How does a nanobody grip a helical surface crowded with charge? This site on cingulin mixes acidic and basic side chains with a few aromatic and aliphatic ones. Polar groups give up water when a binder covers them, so they need suitable partners, while nonpolar patches call for a close fit.

The target sequence, which may be only one domain of the protein: MADKNEEKRYKLWREIVKIDDKEESLQTLKRQYEQQVIHFHSEIQSIHHRMATLLALSPSSRQVIEQIESDNRTIQRQVNSYVEEELDELGKQTKKARRSFDEAREELISERNRLPWE

The starting nanobody: QVQLVESGGGLVRPGGSLRLSCAASGSISNINAMGWYRQAPGKQRELVARITRSGKTNYADSVKGRFTISRDNAKNAVYLQMNSLKPEDTAVYYCNARLLGISGDDYWGQGTQVTVSS

Every structure here is a model, and every effect on binding is a prediction drawn from it rather than a measurement. Numbering runs sequentially along each chain, not by an antibody scheme. Substitutions are always in the nanobody, and each candidate is compared with the parent, the best design up to that point.

What does Arg50Gln do in CDR2, where the arginine lies against the target's Val17 and forms a salt bridge with its Asp21?

Prediction: The candidate ranks about level with the parent and is not kept. Glutamine hydrogen-bonds to Asp21, and the binder's Asn32 gains a hydrogen bond to that residue's backbone. Neutral partners apparently can stand in for the charge pair.

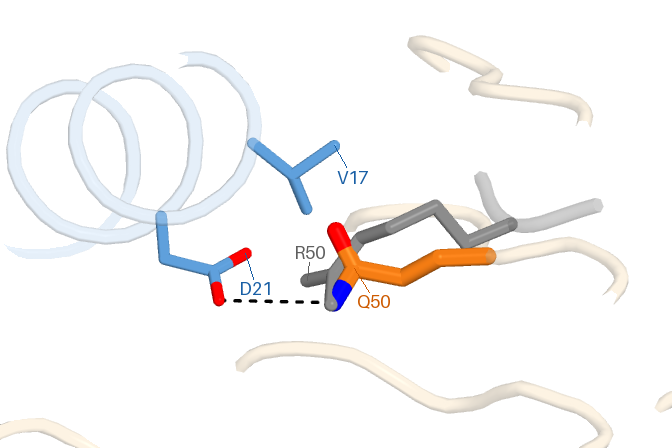
Arg50Gln beside the target's Val17 and Asp21, with the old side chain gray, the new one orange and target residues blue. Dashes in these pictures mark polar contacts in a single prediction; the text counts only contacts that most of the models share.

What follows from Asn32Phe in CDR1, where the asparagine touches the target's Glu24 and hydrogen-bonds to its Ser25 and Thr28?

Prediction: A large predicted loss, with no reliable model of the complex. The rigid ring may be too bulky for this spot against the helix.

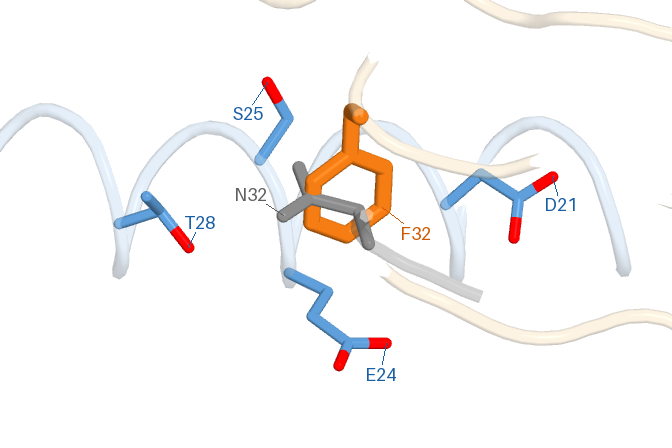
Asn32Phe with the target's Asp21, Glu24, Ser25 and Thr28.

How does Arg53His fare, given that this CDR2 arginine rests against the target's Glu24 and makes a backbone hydrogen bond with it?

Prediction: Binding is computed to be essentially unchanged, and the parent stays. The backbone bond survives, which may explain the tolerance. Elsewhere, the binder's Asn58 gains contact with the target's Trp13, while Arg98 in CDR3 loses its salt bridge to the target's Asp21.

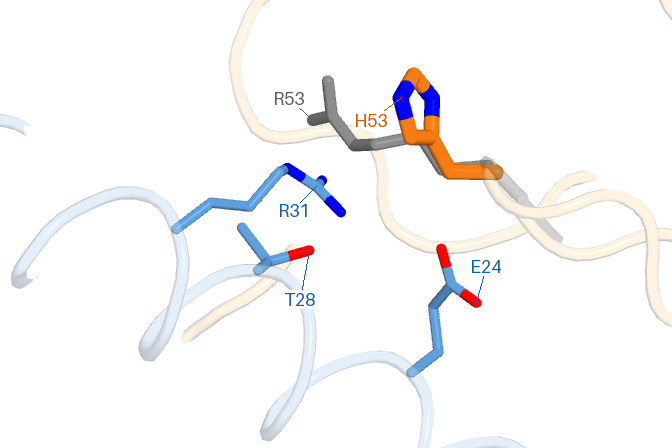
Arg53His with the target's Glu24, Thr28 and Arg31.

What about Asn32Leu + Lys56Arg? Asn32 hydrogen-bonds to the target's Ser25 and Thr28, while Lys56 in CDR2 forms a salt bridge with the target's Asp20, near its like-charged Arg105.

Prediction: Neither gain nor loss is expected, so the pair is set aside. Leucine lies against the target's Glu24 and Ser25, and arginine bridges to both Asp20 and Glu23 of the target. The binder's Arg53 loses its backbone bond to Glu24. New contacts may simply offset lost hydrogen bonds.

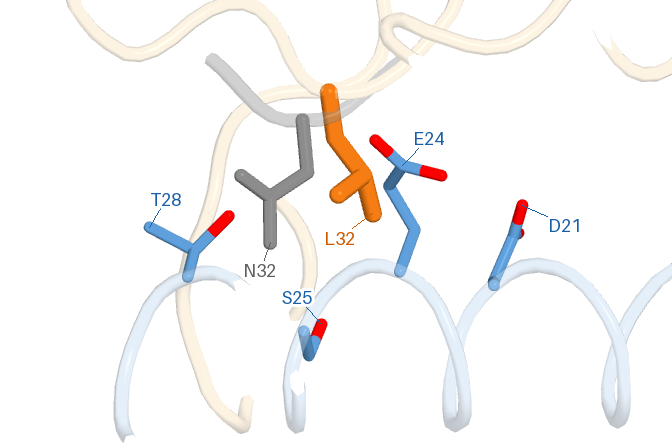
Asn32Leu with the target's Asp21, Glu24, Ser25 and Thr28.

How does Lys56Arg + Arg98Tyr compare, where the old residues form salt bridges with the target's Asp20 and Asp21, respectively?

Prediction: This pair is expected to reduce affinity sharply, and its placement is uncertain. Arginine at 56 is tolerated alongside Leu32, so suspicion falls on the tyrosine, perhaps for its ring's bulk, although it is not tested alone.

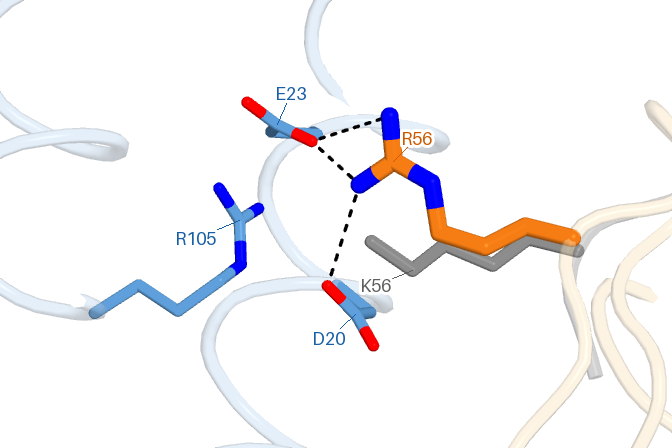
Lys56Arg with the target's Asp20, Glu23 and Arg105.

What is the effect of Lys56Met + Leu100Ile? The lysine pairs with the target's Asp20, and the CDR3 leucine covers the target's Ser25, Thr28 and Leu29.

Prediction: The candidate ranks worse, and no binding mode emerges clearly. Methionine cannot form the salt bridge, and isoleucine branches closer to the backbone than leucine. Either could be responsible.

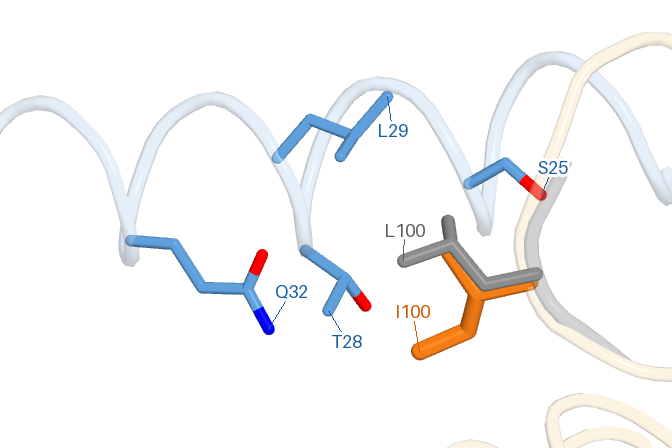
Leu100Ile with the target's Ser25, Thr28, Leu29 and Gln32.

What does Tyr59Phe do, at a CDR2 position that only grazes the target's Trp13?

Prediction: The ranking hardly moves, and the parent is retained. Phenylalanine brushes Trp13 just as lightly, suggesting that the hydroxyl contributes little.

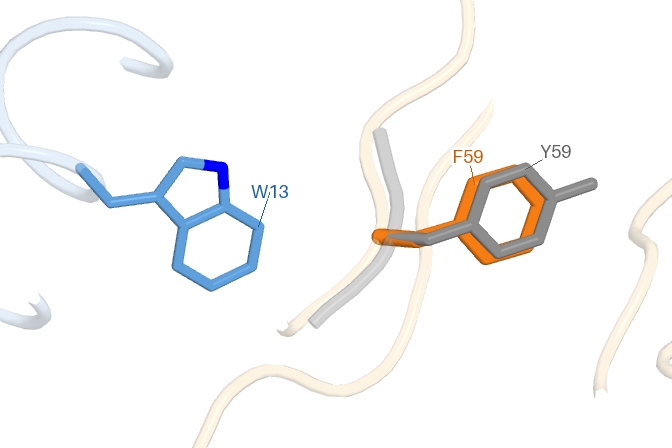
Tyr59Phe with the target's Trp13.

What happens with Leu99Gly + Gly101Ser in CDR3, where Leu99 has no consistent target contact and Gly101 just brushes the target's Ser25?

Prediction: The candidate is predicted to bind more tightly and becomes the parent. Ser101 touches the target's Lys22 and makes a backbone hydrogen bond with Ser25, which Gly99 skims. The binder's Asn30 gains a hydrogen bond to the target's Gln32, and its Asn58 meets the target's Trp13. Glycine may let the loop settle while serine adds contact, but their contributions cannot be separated.

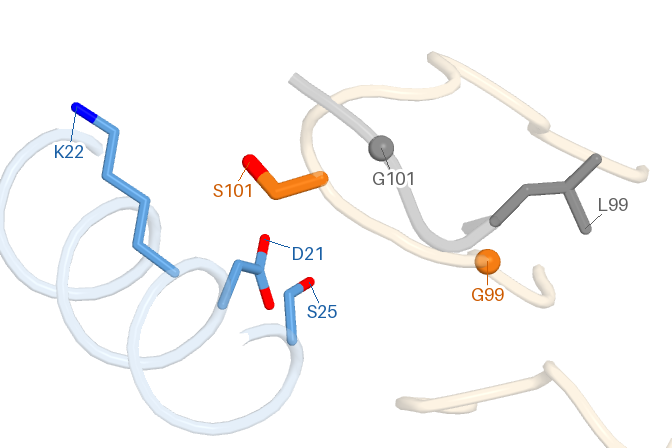
Leu99Gly + Gly101Ser with the target's Asp21, Lys22 and Ser25.

Where does Gly99Lys + Leu100Ile lead, with the glycine skimming the target's Ser25 and the leucine spanning its Ser25, Thr28 and Leu29?

Prediction: The pair is computed to be unfavorable. Lysine finds no lasting partner, and isoleucine keeps Thr28 and Leu29 but misses Ser25. The binder's Ser101 loses its hold on the target's Lys22 and Ser25, and its Arg53 no longer nestles against the target's Glu24. A shift in CDR3 seems likely.

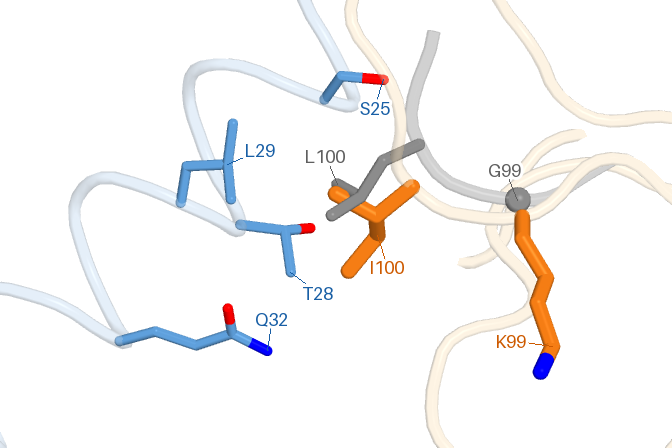
Gly99Lys + Leu100Ile with the target's Ser25, Thr28, Leu29 and Gln32.

What comes of Arg50Thr + Leu100Arg? Arg50 contacts the target's Val17 and Asp21, and Leu100 sits over its Ser25, Thr28 and Leu29.

Prediction: Much weaker binding is predicted, without a dependable structure. Threonine may be too short to reach Asp21 as arginine and glutamine do, while the new arginine brings charge to an uncharged patch.

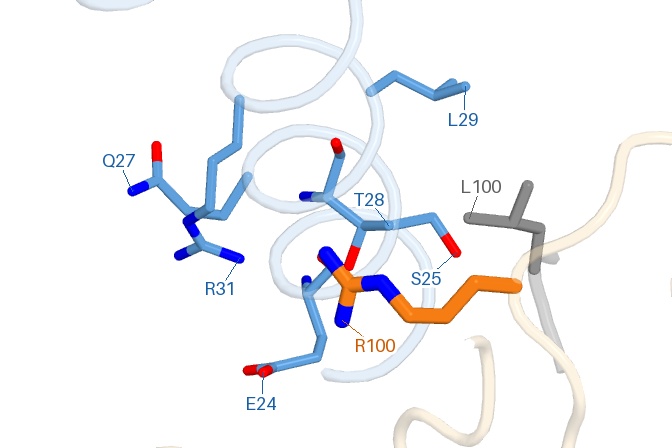
Leu100Arg, laid onto the parent's pose, with the target's Glu24, Ser25, Gln27, Thr28, Leu29 and Arg31.

How does Thr52Glu fare in CDR2, where the threonine touches and hydrogen-bonds to the target's Glu24?

Prediction: It ranks far worse, and the model cannot place it with confidence. Replacing a small hydrogen-bond donor with a longer, negative side chain probably sets up repulsion with Glu24 and the target's nearby Asp20 and Asp21.

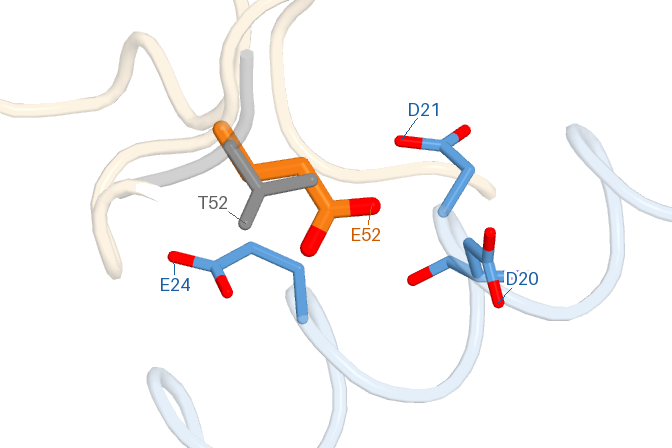
Thr52Glu with the target's Asp20, Asp21 and Glu24.

What does Asn30Pro + Leu100Phe do? Asn30 in CDR1 hydrogen-bonds to the target's Gln32, and Leu100 contacts its Ser25, Thr28 and Leu29.

Prediction: These substitutions are expected to reduce affinity. Proline makes no sustained contact. Phenylalanine keeps Thr28 and Leu29 but trades Ser25 for Gln32, and the binder's Ser101 again loses the target's Lys22 and Ser25. The missing Gln32 hydrogen bond, a displaced CDR3 or both could account for this.

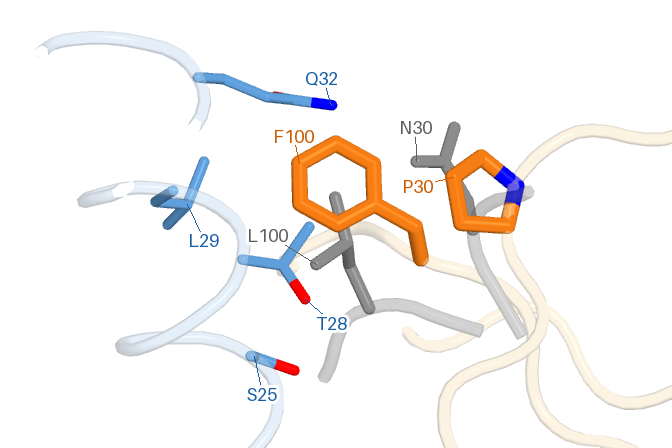
Asn30Pro + Leu100Phe with the target's Ser25, Thr28, Leu29 and Gln32.

What about Asn32Trp, replacing the amide that hydrogen-bonds to the target's Ser25 and Thr28?

Prediction: The substitution is computed to be strongly unfavorable, leaving the binding mode unresolved. As with phenylalanine, there is probably too little room for an aromatic ring.

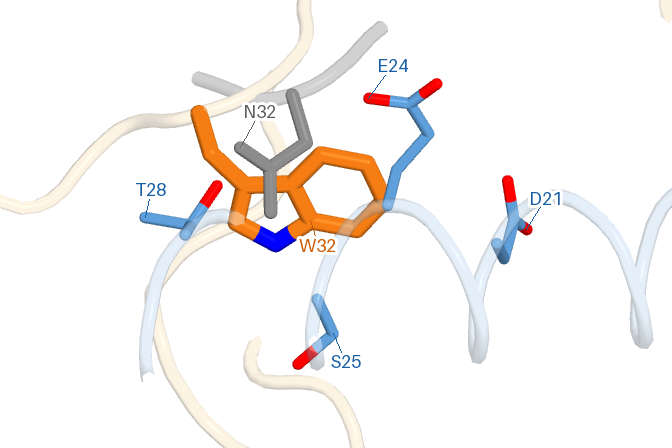
Asn32Trp with the target's Asp21, Glu24, Ser25 and Thr28.

And Asn32Gly, at the same position facing the target's Glu24, Ser25 and Thr28?

Prediction: Another large predicted loss, again without a trustworthy complex. Glycine supplies neither asparagine's hydrogen bonds nor leucine's nonpolar surface, so it may leave a gap or loosen CDR1.

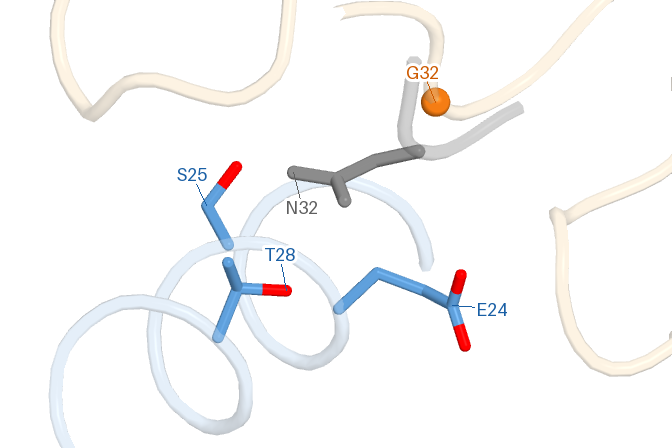
Asn32Gly with the target's Glu24, Ser25 and Thr28.

What results from Arg53Pro + Leu100Arg? Arg53 makes a backbone hydrogen bond with the target's Glu24, near its like-charged Arg31, and Leu100 covers its Ser25, Thr28 and Leu29.

Prediction: The candidate is predicted to bind far more weakly, and its position on the target is unclear. Proline, unlike histidine, lacks a backbone NH and may distort CDR2. Arginine at 100 appears in an earlier large loss too, so the blame cannot be assigned.

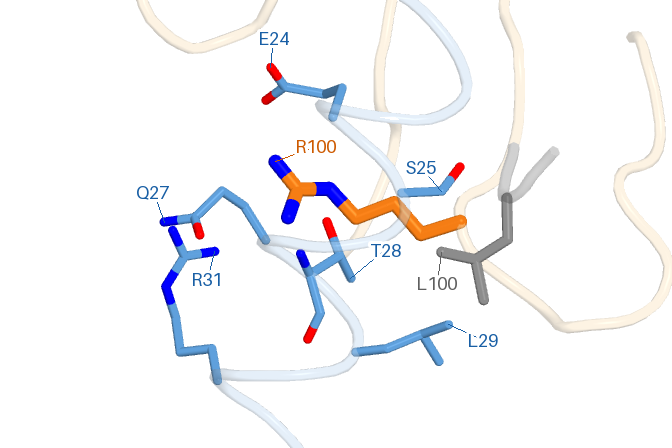
Leu100Arg, laid onto the parent's pose, with the target's Glu24, Ser25, Gln27, Thr28, Leu29 and Arg31.

What is the effect of Tyr59His + Arg98Gly? Tyr59 grazes the target's Trp13, while Arg98 forms a salt bridge with the target's Asp21 and sits near its like-charged Arg14.

Prediction: The pair is expected to enhance affinity and is carried forward. Histidine still only brushes Trp13, and glycine has no regular target contact. The binder's Arg50 now lies against Asp21 as well as bridging to it, though its Ser101 loses the target's Lys22 and Ser25. The contacts do not clearly explain the gain. Relief of repulsion or crowding at 98 is plausible, but neither substitution is tested alone.

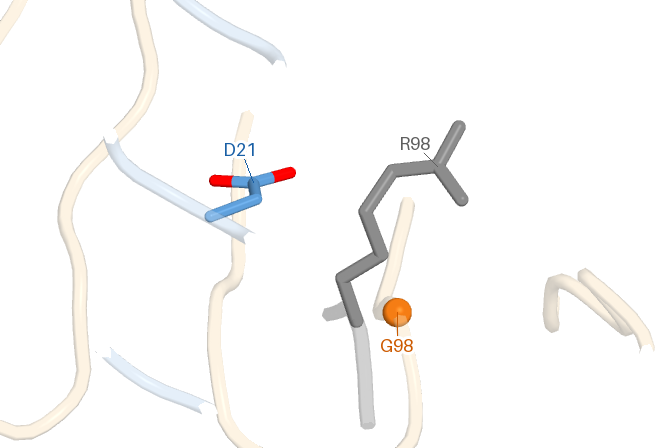
Arg98Gly with the target's Asp21.

How does Asn32Ile fare, where the asparagine still touches the target's Glu24 and hydrogen-bonds to its Ser25 and Thr28?

Prediction: It ranks better and becomes the parent. Isoleucine fits against the target's Asp21, Glu24 and Thr28. The binder's Ser101 regains its backbone bond with Ser25 and adds a side-chain hydrogen bond, and its Ile102 reaches the target's Leu29. A medium-sized side chain seems to suit this space, with Ser101 taking over at Ser25. Leucine was tried in a different background, so the two are not directly comparable.

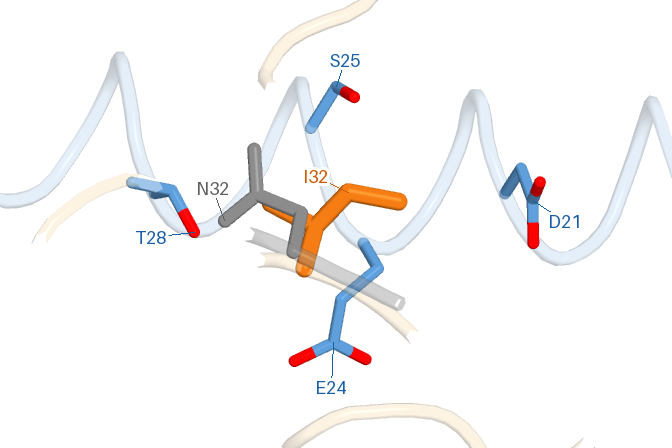
Asn32Ile with the target's Asp21, Glu24, Ser25 and Thr28.

The best design overall carries Asn32Ile + Tyr59His + Arg98Gly + Leu99Gly + Gly101Ser. It ranks far better than the start, and its interface is modeled with confidence.

Its sequence: QVQLVESGGGLVRPGGSLRLSCAASGSISNIIAMGWYRQAPGKQRELVARITRSGKTNHADSVKGRFTISRDNAKNAVYLQMNSLKPEDTAVYYCNAGGLSISGDDYWGQGTQVTVSS

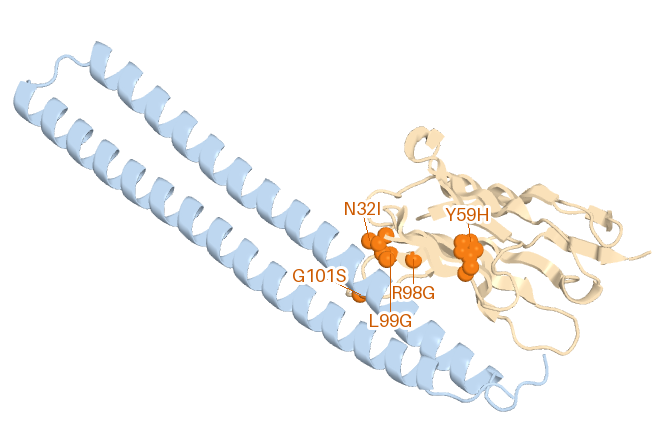
The whole final complex, with the target pale blue, the binder pale orange and side chains that differ from the start as orange spheres.

So what does this target want from a binder? The predictions favor hydrogen-bond donors and selectively placed positive charge over its acidic stretch. The binder's Arg50 or a glutamine serves Asp21, its Lys56 or an arginine pairs with Asp20, and its Thr52 and Ser54 hydrogen-bond to Glu24. Not every salt bridge is needed, since the best design does without Arg98.

The framework supplies contacts that no substitution tests. Leu47 lies against the target's Trp13, Arg14 and Val17, Tyr37 hydrogen-bonds to that Arg14, and Asp61 pairs with the target's Arg112.

Farther along the helix, the models favor medium-sized aliphatic side chains: isoleucine at binder position 32, and leucine at 100 over the target's Thr28 and Leu29. They also favor glycines at 98 and 99, serine at 101 facing the target's Ser25, and asparagine at 30 facing its Gln32, although the evidence for these comes from paired substitutions.

The predictions argue against glutamate at 52 and against aromatic rings or glycine at 32. Tyrosine at 98, proline at 53 and replacements for Leu100 also deserve caution: each appears only in candidates that rank worse, though always with a second substitution.